Antibody mutations against a glutaredoxin domain-containing protein from Actinomyces

Target: MMGTHDHRTPWLDVYTLPSCPQCEQTLHHIDHIGARHRARPLADHPDAQALAAEHHVSSAPVVVAMSPVGLVAGVWGGHRPDLIRAHLEAFSDVPSVWDETEEAAS

Starting antibody Fv, numbered sequentially along each chain: VH: QVQLQESGPGLVAPSQSLSITCTVSGFSLTSYDVNWVRQPPGKGLEWLGMIAYNGGTYYNSALKSRLSISKDNSKSQVFLKMNSLHTDDTARYYCARDTKMVMAYWGQGTTVTVSS VL: DIVLTQSPASLSASVGETVTITCRASGNIYDELAWYQQKQGKSPQLLVYYADKLADGVPSRFSGSGSGTQYSLKINSLQPDDFGSYYCQHSFSFPYTFGGGTKLEIK

All structures, outcomes and binding effects here are computed predictions, not measurements.

1. What happens with heavy-chain A52D/light-chain F92Y, where A52 has no steady contact and F92 lies against target H79 and P81, its backbone hydrogen-bonding to H79? The mutant scores above the starting design and becomes the parent for further mutations. Y92 keeps those contacts and adds a hydrogen bond to the H79 backbone, D52 grazes target H28, and light-chain L46 meets target W98. Either mutation could be responsible.

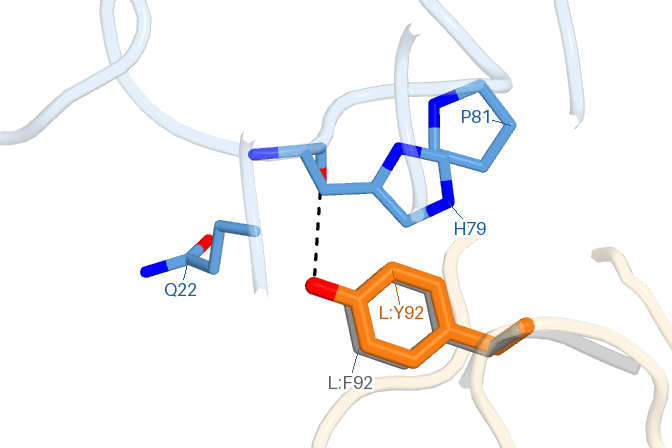
Light-chain F92Y beside target Q22, H79 and P81, with the old side chain gray, the new one orange and target residues blue. These views use one predicted model apiece and draw its polar contacts as dashes; the description keeps to bonds found in a majority of the models.

2. Light-chain Y30 rests on target R80, P81 and D82, and its backbone hydrogen-bonds to target R85. How does Y30P fare? It scores far below the parent, with no reliable binding pose. Proline removes the broad aromatic ring and constrains the backbone, and either change could disrupt this patch.

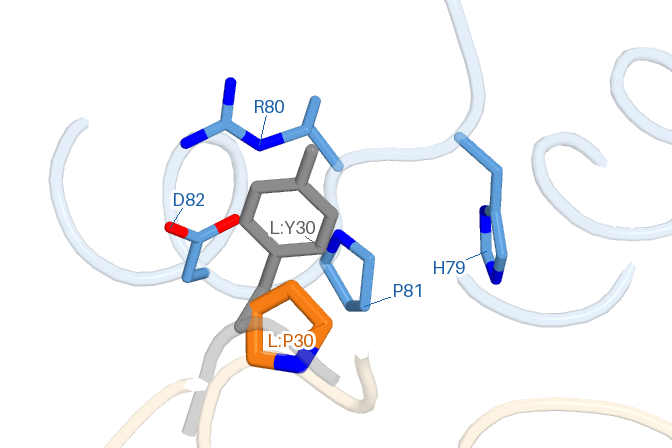
Light-chain Y30P near target H79, R80, P81 and D82.

3. What follows from heavy-chain D52H/light-chain E32N, given that D52 only brushes target H28, while E32 touches target P81 and forms a salt bridge with target R85? The pair scores far below the parent and cannot be placed with confidence. Asparagine may be too short and polar beside P81, or histidine may crowd position 52.

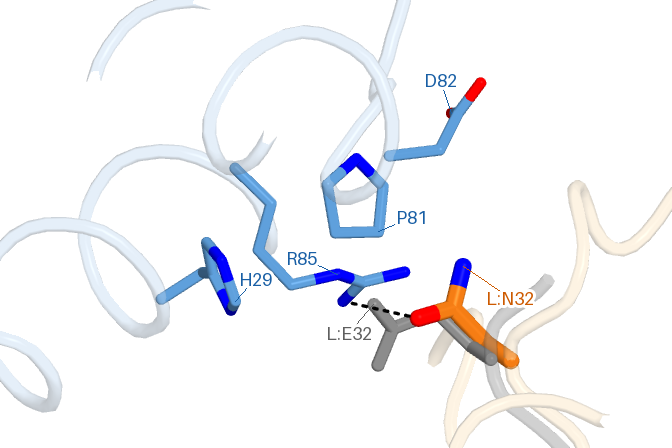
Light-chain E32N with target H29, P81, D82 and R85.

4. Heavy-chain D98 has no steady target contact, and light-chain F94 leans on target H28. What does D98G/F94L do? This mutant scores far below the parent, its pose uncertain. Glycine may loosen CDR-H3, the third heavy-chain binding loop, while leucine lacks a flat ring to lay against histidine.

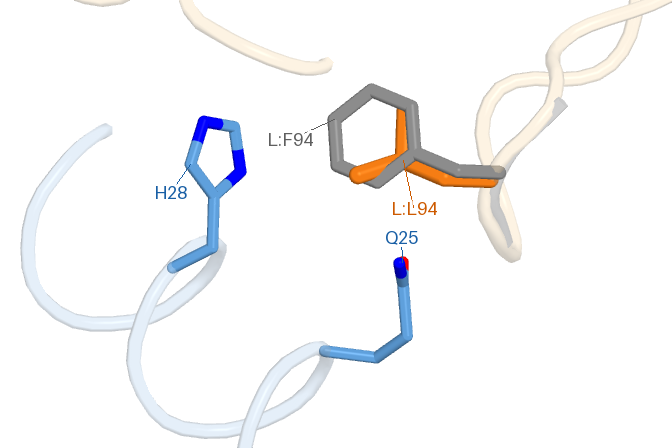
Light-chain F94L, overlaid on the parent's pose, near target Q25 and H28.

5. What is the effect of heavy-chain V102T, at a valine that sits against target V97? The mutant scores below the parent. T102 hardly reaches V97, and light-chain L46 loses target W98. Threonine has nearly valine's shape but trades a methyl for a hydroxyl, so this spot probably prefers a nonpolar surface.

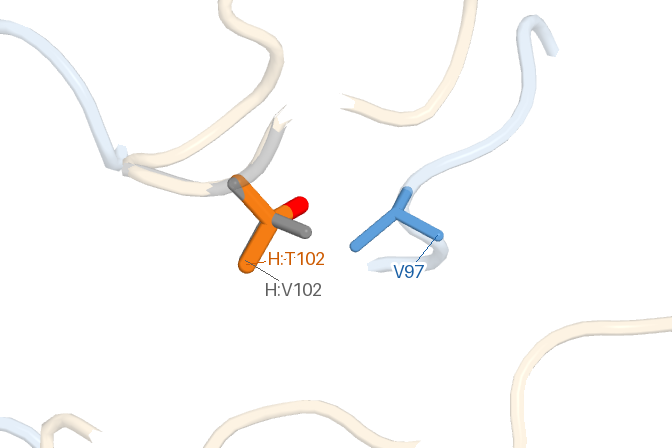
Heavy-chain V102T beside target V97.

6. How does heavy-chain D98T/light-chain Y30E compare, when D98 holds no lasting contact and Y30 covers target R80, P81 and D82? It scores far below the parent, and no dependable pose emerges. Glutamate removes the ring and could repel target D82, although T98 may share the blame.

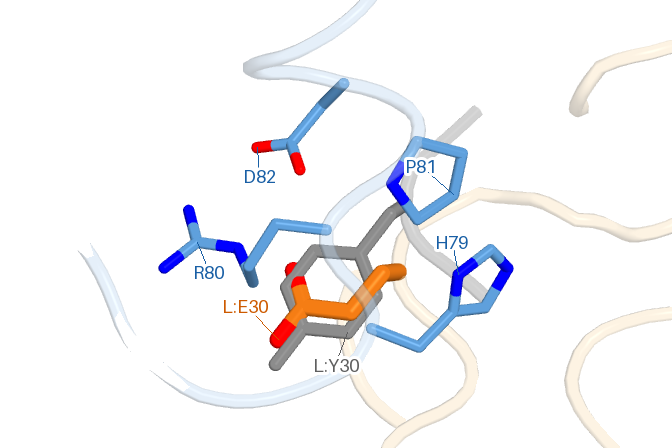
Light-chain Y30E near target H79, R80, P81 and D82.

7. Heavy-chain K100 lies along target I33, P95 and S96, while light-chain Y92 touches target P81 and hydrogen-bonds to target H79. What comes of K100E/Y92A? Left without a convincing pose, the mutant scores far below the parent. Glutamate shortens lysine's reach and reverses its charge, and alanine strips away a ring, so both contact patches may suffer.

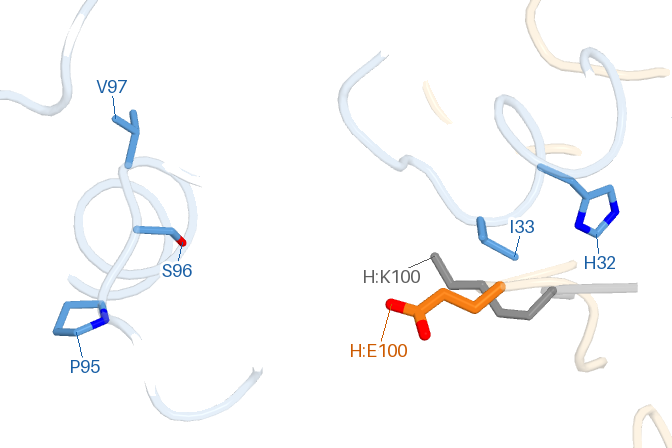
Heavy-chain K100E among target H32, I33, P95, S96 and V97.

8. What about light-chain Y92F/S93L, with Y92 against target H79 and P81 and S93 against target Q25? This mutant scores about level with the parent, which is retained. F92 still touches both partners but loses the hydrogen bonds to H79, and L93 keeps Q25. The ring may matter more than those bonds, unless leucine offsets their loss.

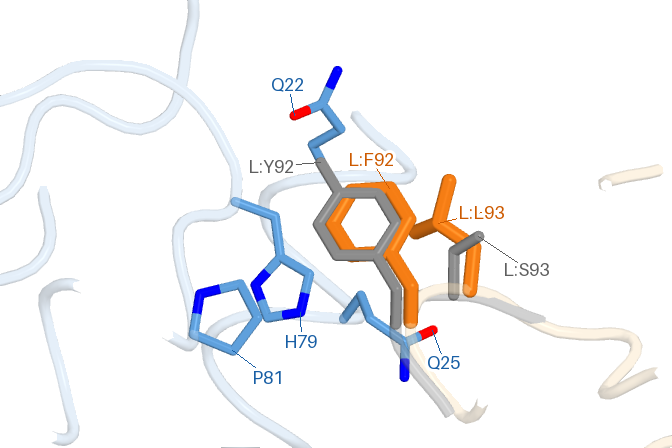
Light-chain Y92F/S93L with target Q22, Q25, H79 and P81.

9. Heavy-chain T99 contacts target V97, and light-chain S93 contacts target Q25. How does T99S/S93Q turn out? It scores below the parent. Both new residues merely skim their partners, and heavy-chain M101 loses target H29. Giving up threonine's methyl plausibly weakens the packing, but glutamine's share is unknown.

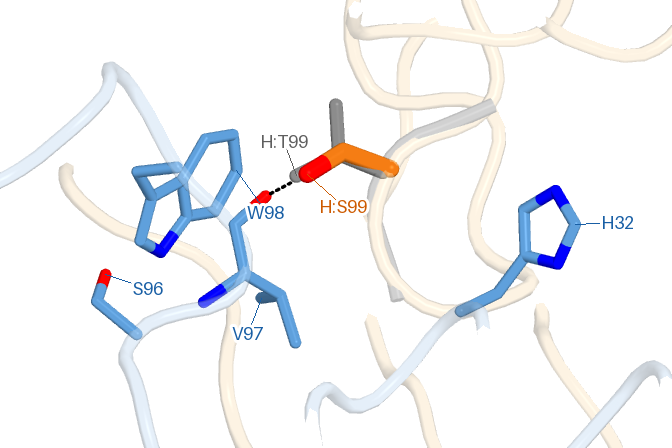
Heavy-chain T99S near target H32, S96, V97 and W98.

10. What results from heavy-chain Y53Q/light-chain Y30N, replacing one tyrosine that now grazes target D31 and another spread over target R80, P81 and D82? The mutant scores far below the parent and has no trustworthy pose. Smaller polar amides probably cover less surface, and the broader contacts of Y30 make it the likelier cause.

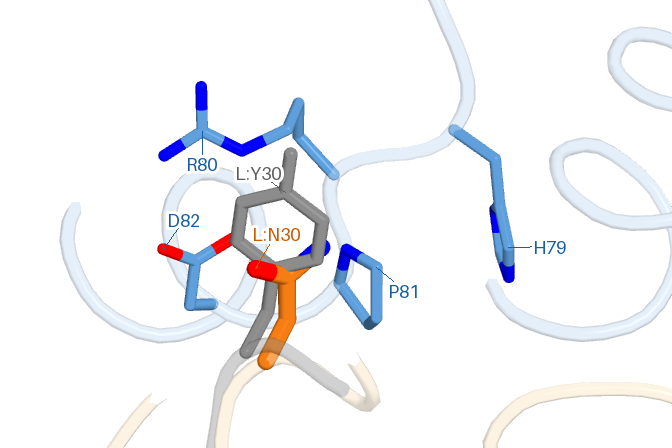
Light-chain Y30N near target H79, R80, P81 and D82.

11. Heavy-chain Y105 rests on target W98 and hydrogen-bonds to the backbone of target D99, while light-chain S93 meets target Q25. What does Y105D/S93G bring? It scores far below the parent, with its placement unresolved. Aspartate would put a negative charge near D99 in place of a ring, and glycine may slacken the light-chain loop.

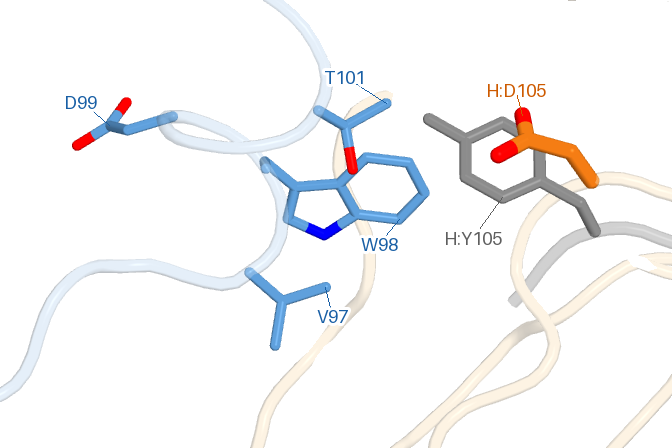
Heavy-chain Y105D with target V97, W98, D99 and T101.

12. What happens with heavy-chain T99H/light-chain E32M, where T99 touches target V97, and E32 touches target P81 and pairs with target R85? The mutant scores above the parent and replaces it. H99 keeps V97, and M32 gives up the salt bridge but spans target H29 and P81. Heavy-chain D52 gains target H32, and light-chain Y50 gains V97. Meanwhile, heavy-chain M101 and Y105 lose their packing on target H28 and W98 respectively, and light-chain Y30 loses its bond to R85. Methionine's flexible, nonpolar chain may suit these two rings, though neither mutation is tested alone.

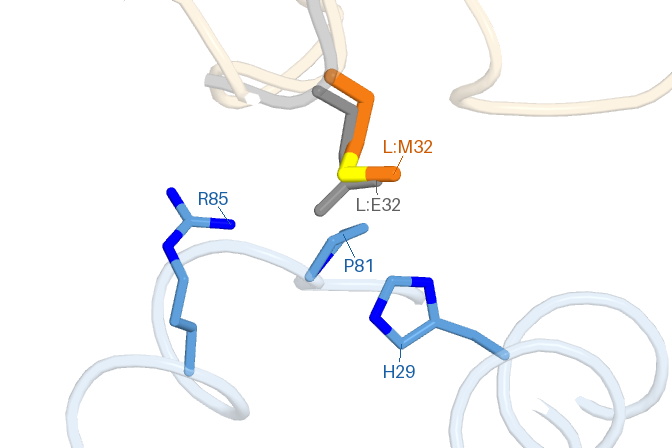
Light-chain E32M with target H29, P81 and R85.

13. Heavy-chain D98 still has no steady target contact. What does D98S do by itself? Scoring above the parent, it is carried forward. S98 makes no steady contact either, and heavy-chain K100 loses a hydrogen bond to the backbone of target S96, so contacts do not explain the gain. Removing a charge may help the loop, in which case the earlier glycine and threonine mutants could have suffered from their shapes or their accompanying mutations.

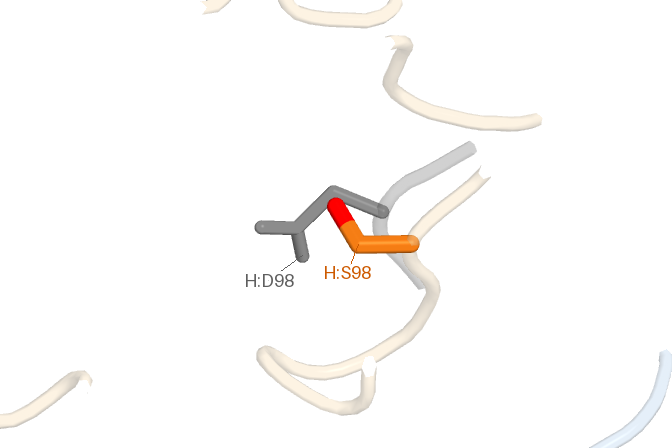
Heavy-chain D98S, with no target residue close enough to draw.

14. How does heavy-chain M101L/light-chain D31Q fare, given that M101 lies on target H29 and D31 now forms a salt bridge with target R85? The pair scores below the parent. L101 touches target H29 and H32, and light-chain K53 gains a salt bridge to target E89, but Q31 scarcely meets R85. Losing that charge pair may outweigh the additions, or branched leucine may fit less well.

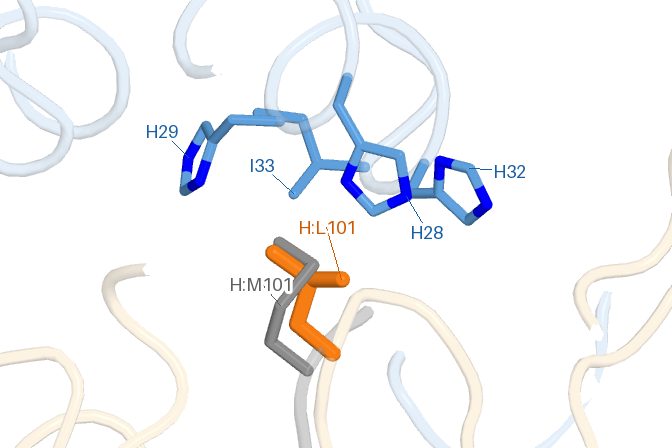
Heavy-chain M101L among target H28, H29, H32 and I33.

15. Heavy-chain Y32 touches and hydrogen-bonds to target D99. What is the effect of Y32M? The mutant scores roughly even with the parent and is not adopted. M32 lacks the hydrogen bond but contacts target D99 and E100, while heavy-chain M101 gains target H32. The extra packing may balance the lost bond.

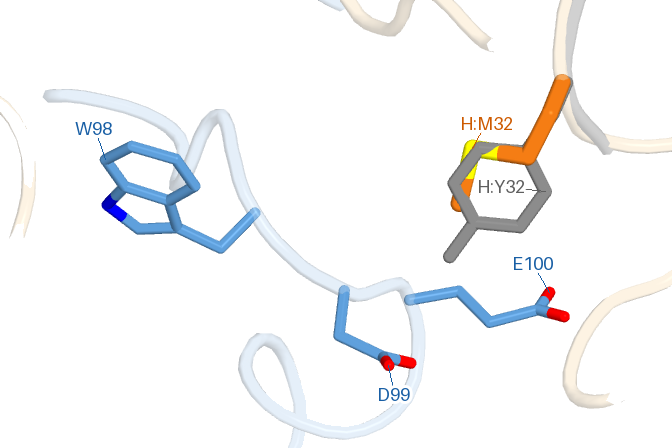
Heavy-chain Y32M near target W98, D99 and E100.

16. What comes of heavy-chain G56K/light-chain S93N, where G56 has no steady contact and S93 adjoins target Q25? This mutant scores above the parent and takes its place. K56 finds no lasting partner, N93 stays on Q25, and heavy-chain K100 regains its hydrogen bond to the target S96 backbone. The benefit may be indirect and cannot be assigned to one mutation.

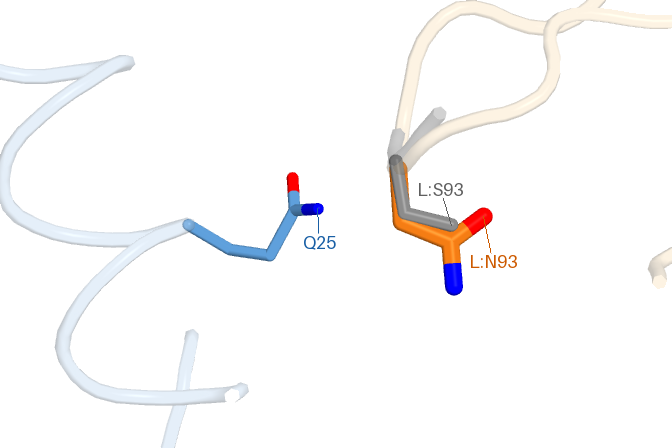
Light-chain S93N beside target Q25.

17. Light-chain Y30 covers target R80, P81 and D82, while light-chain Y49 lies against target V97 and W98 and hydrogen-bonds to W98. How does Y30M/Y49F compare? It scores far below the parent. Both replacements keep their neighbors, but F49 has no hydroxyl to bond with W98. That loss, or a poorer fit without the ring at position 30, may account for the drop.

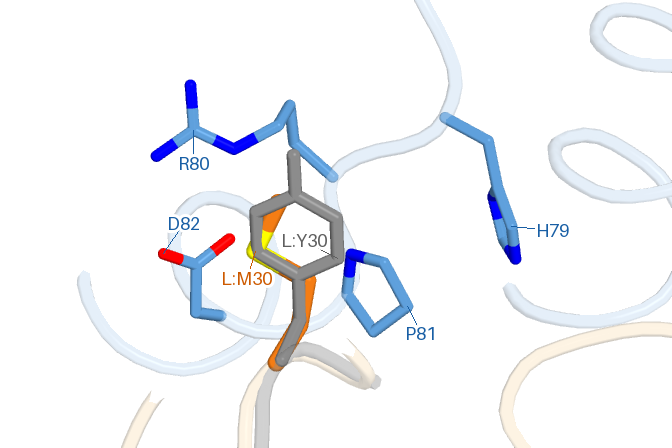
Light-chain Y30M near target H79, R80, P81 and D82.

The best design is mutant 16, carrying heavy-chain A52D/G56K/D98S/T99H and light-chain E32M/F92Y/S93N. It scores far above the starting design, and its interface is predicted with moderate confidence.

Final sequence: VH: QVQLQESGPGLVAPSQSLSITCTVSGFSLTSYDVNWVRQPPGKGLEWLGMIDYNGKTYYNSALKSRLSISKDNSKSQVFLKMNSLHTDDTARYYCARSHKMVMAYWGQGTTVTVSS VL: DIVLTQSPASLSASVGETVTITCRASGNIYDMLAWYQQKQGKSPQLLVYYADKLADGVPSRFSGSGSGTQYSLKINSLQPDDFGSYYCQHSYNFPYTFGGGTKLEIK

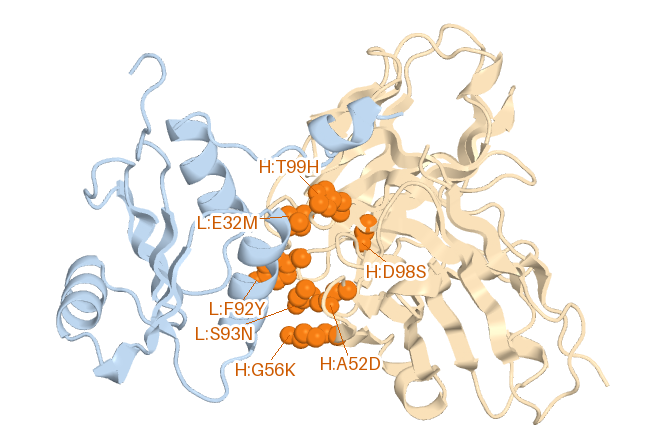
The final complex, with the target pale blue, the binder pale orange and side chains that differ from the start as orange spheres.

Around target H79 to D82, the predictions favor aromatic side chains: tyrosine at light-chain 30 and tyrosine or phenylalanine at light-chain 92. Nearby, they favor light-chain M32 between target H29 and P81, light-chain F94 on target H28, and light-chain D31 near target R85.

Along target P95 to D99, they favor a long heavy-chain K100, nonpolar heavy-chain V102, heavy-chain H99 against target V97, and light-chain Y49 bonding to target W98. Away from direct contact, serine is preferred to aspartate at heavy-chain 98.

The predictions argue against replacing light-chain Y30, making heavy-chain V102 polar, or putting acidic residues at heavy-chain 100 or 105. Only the Y30P, V102T and D98S effects among these are isolated; the other preferences rest on paired mutations and are less certain.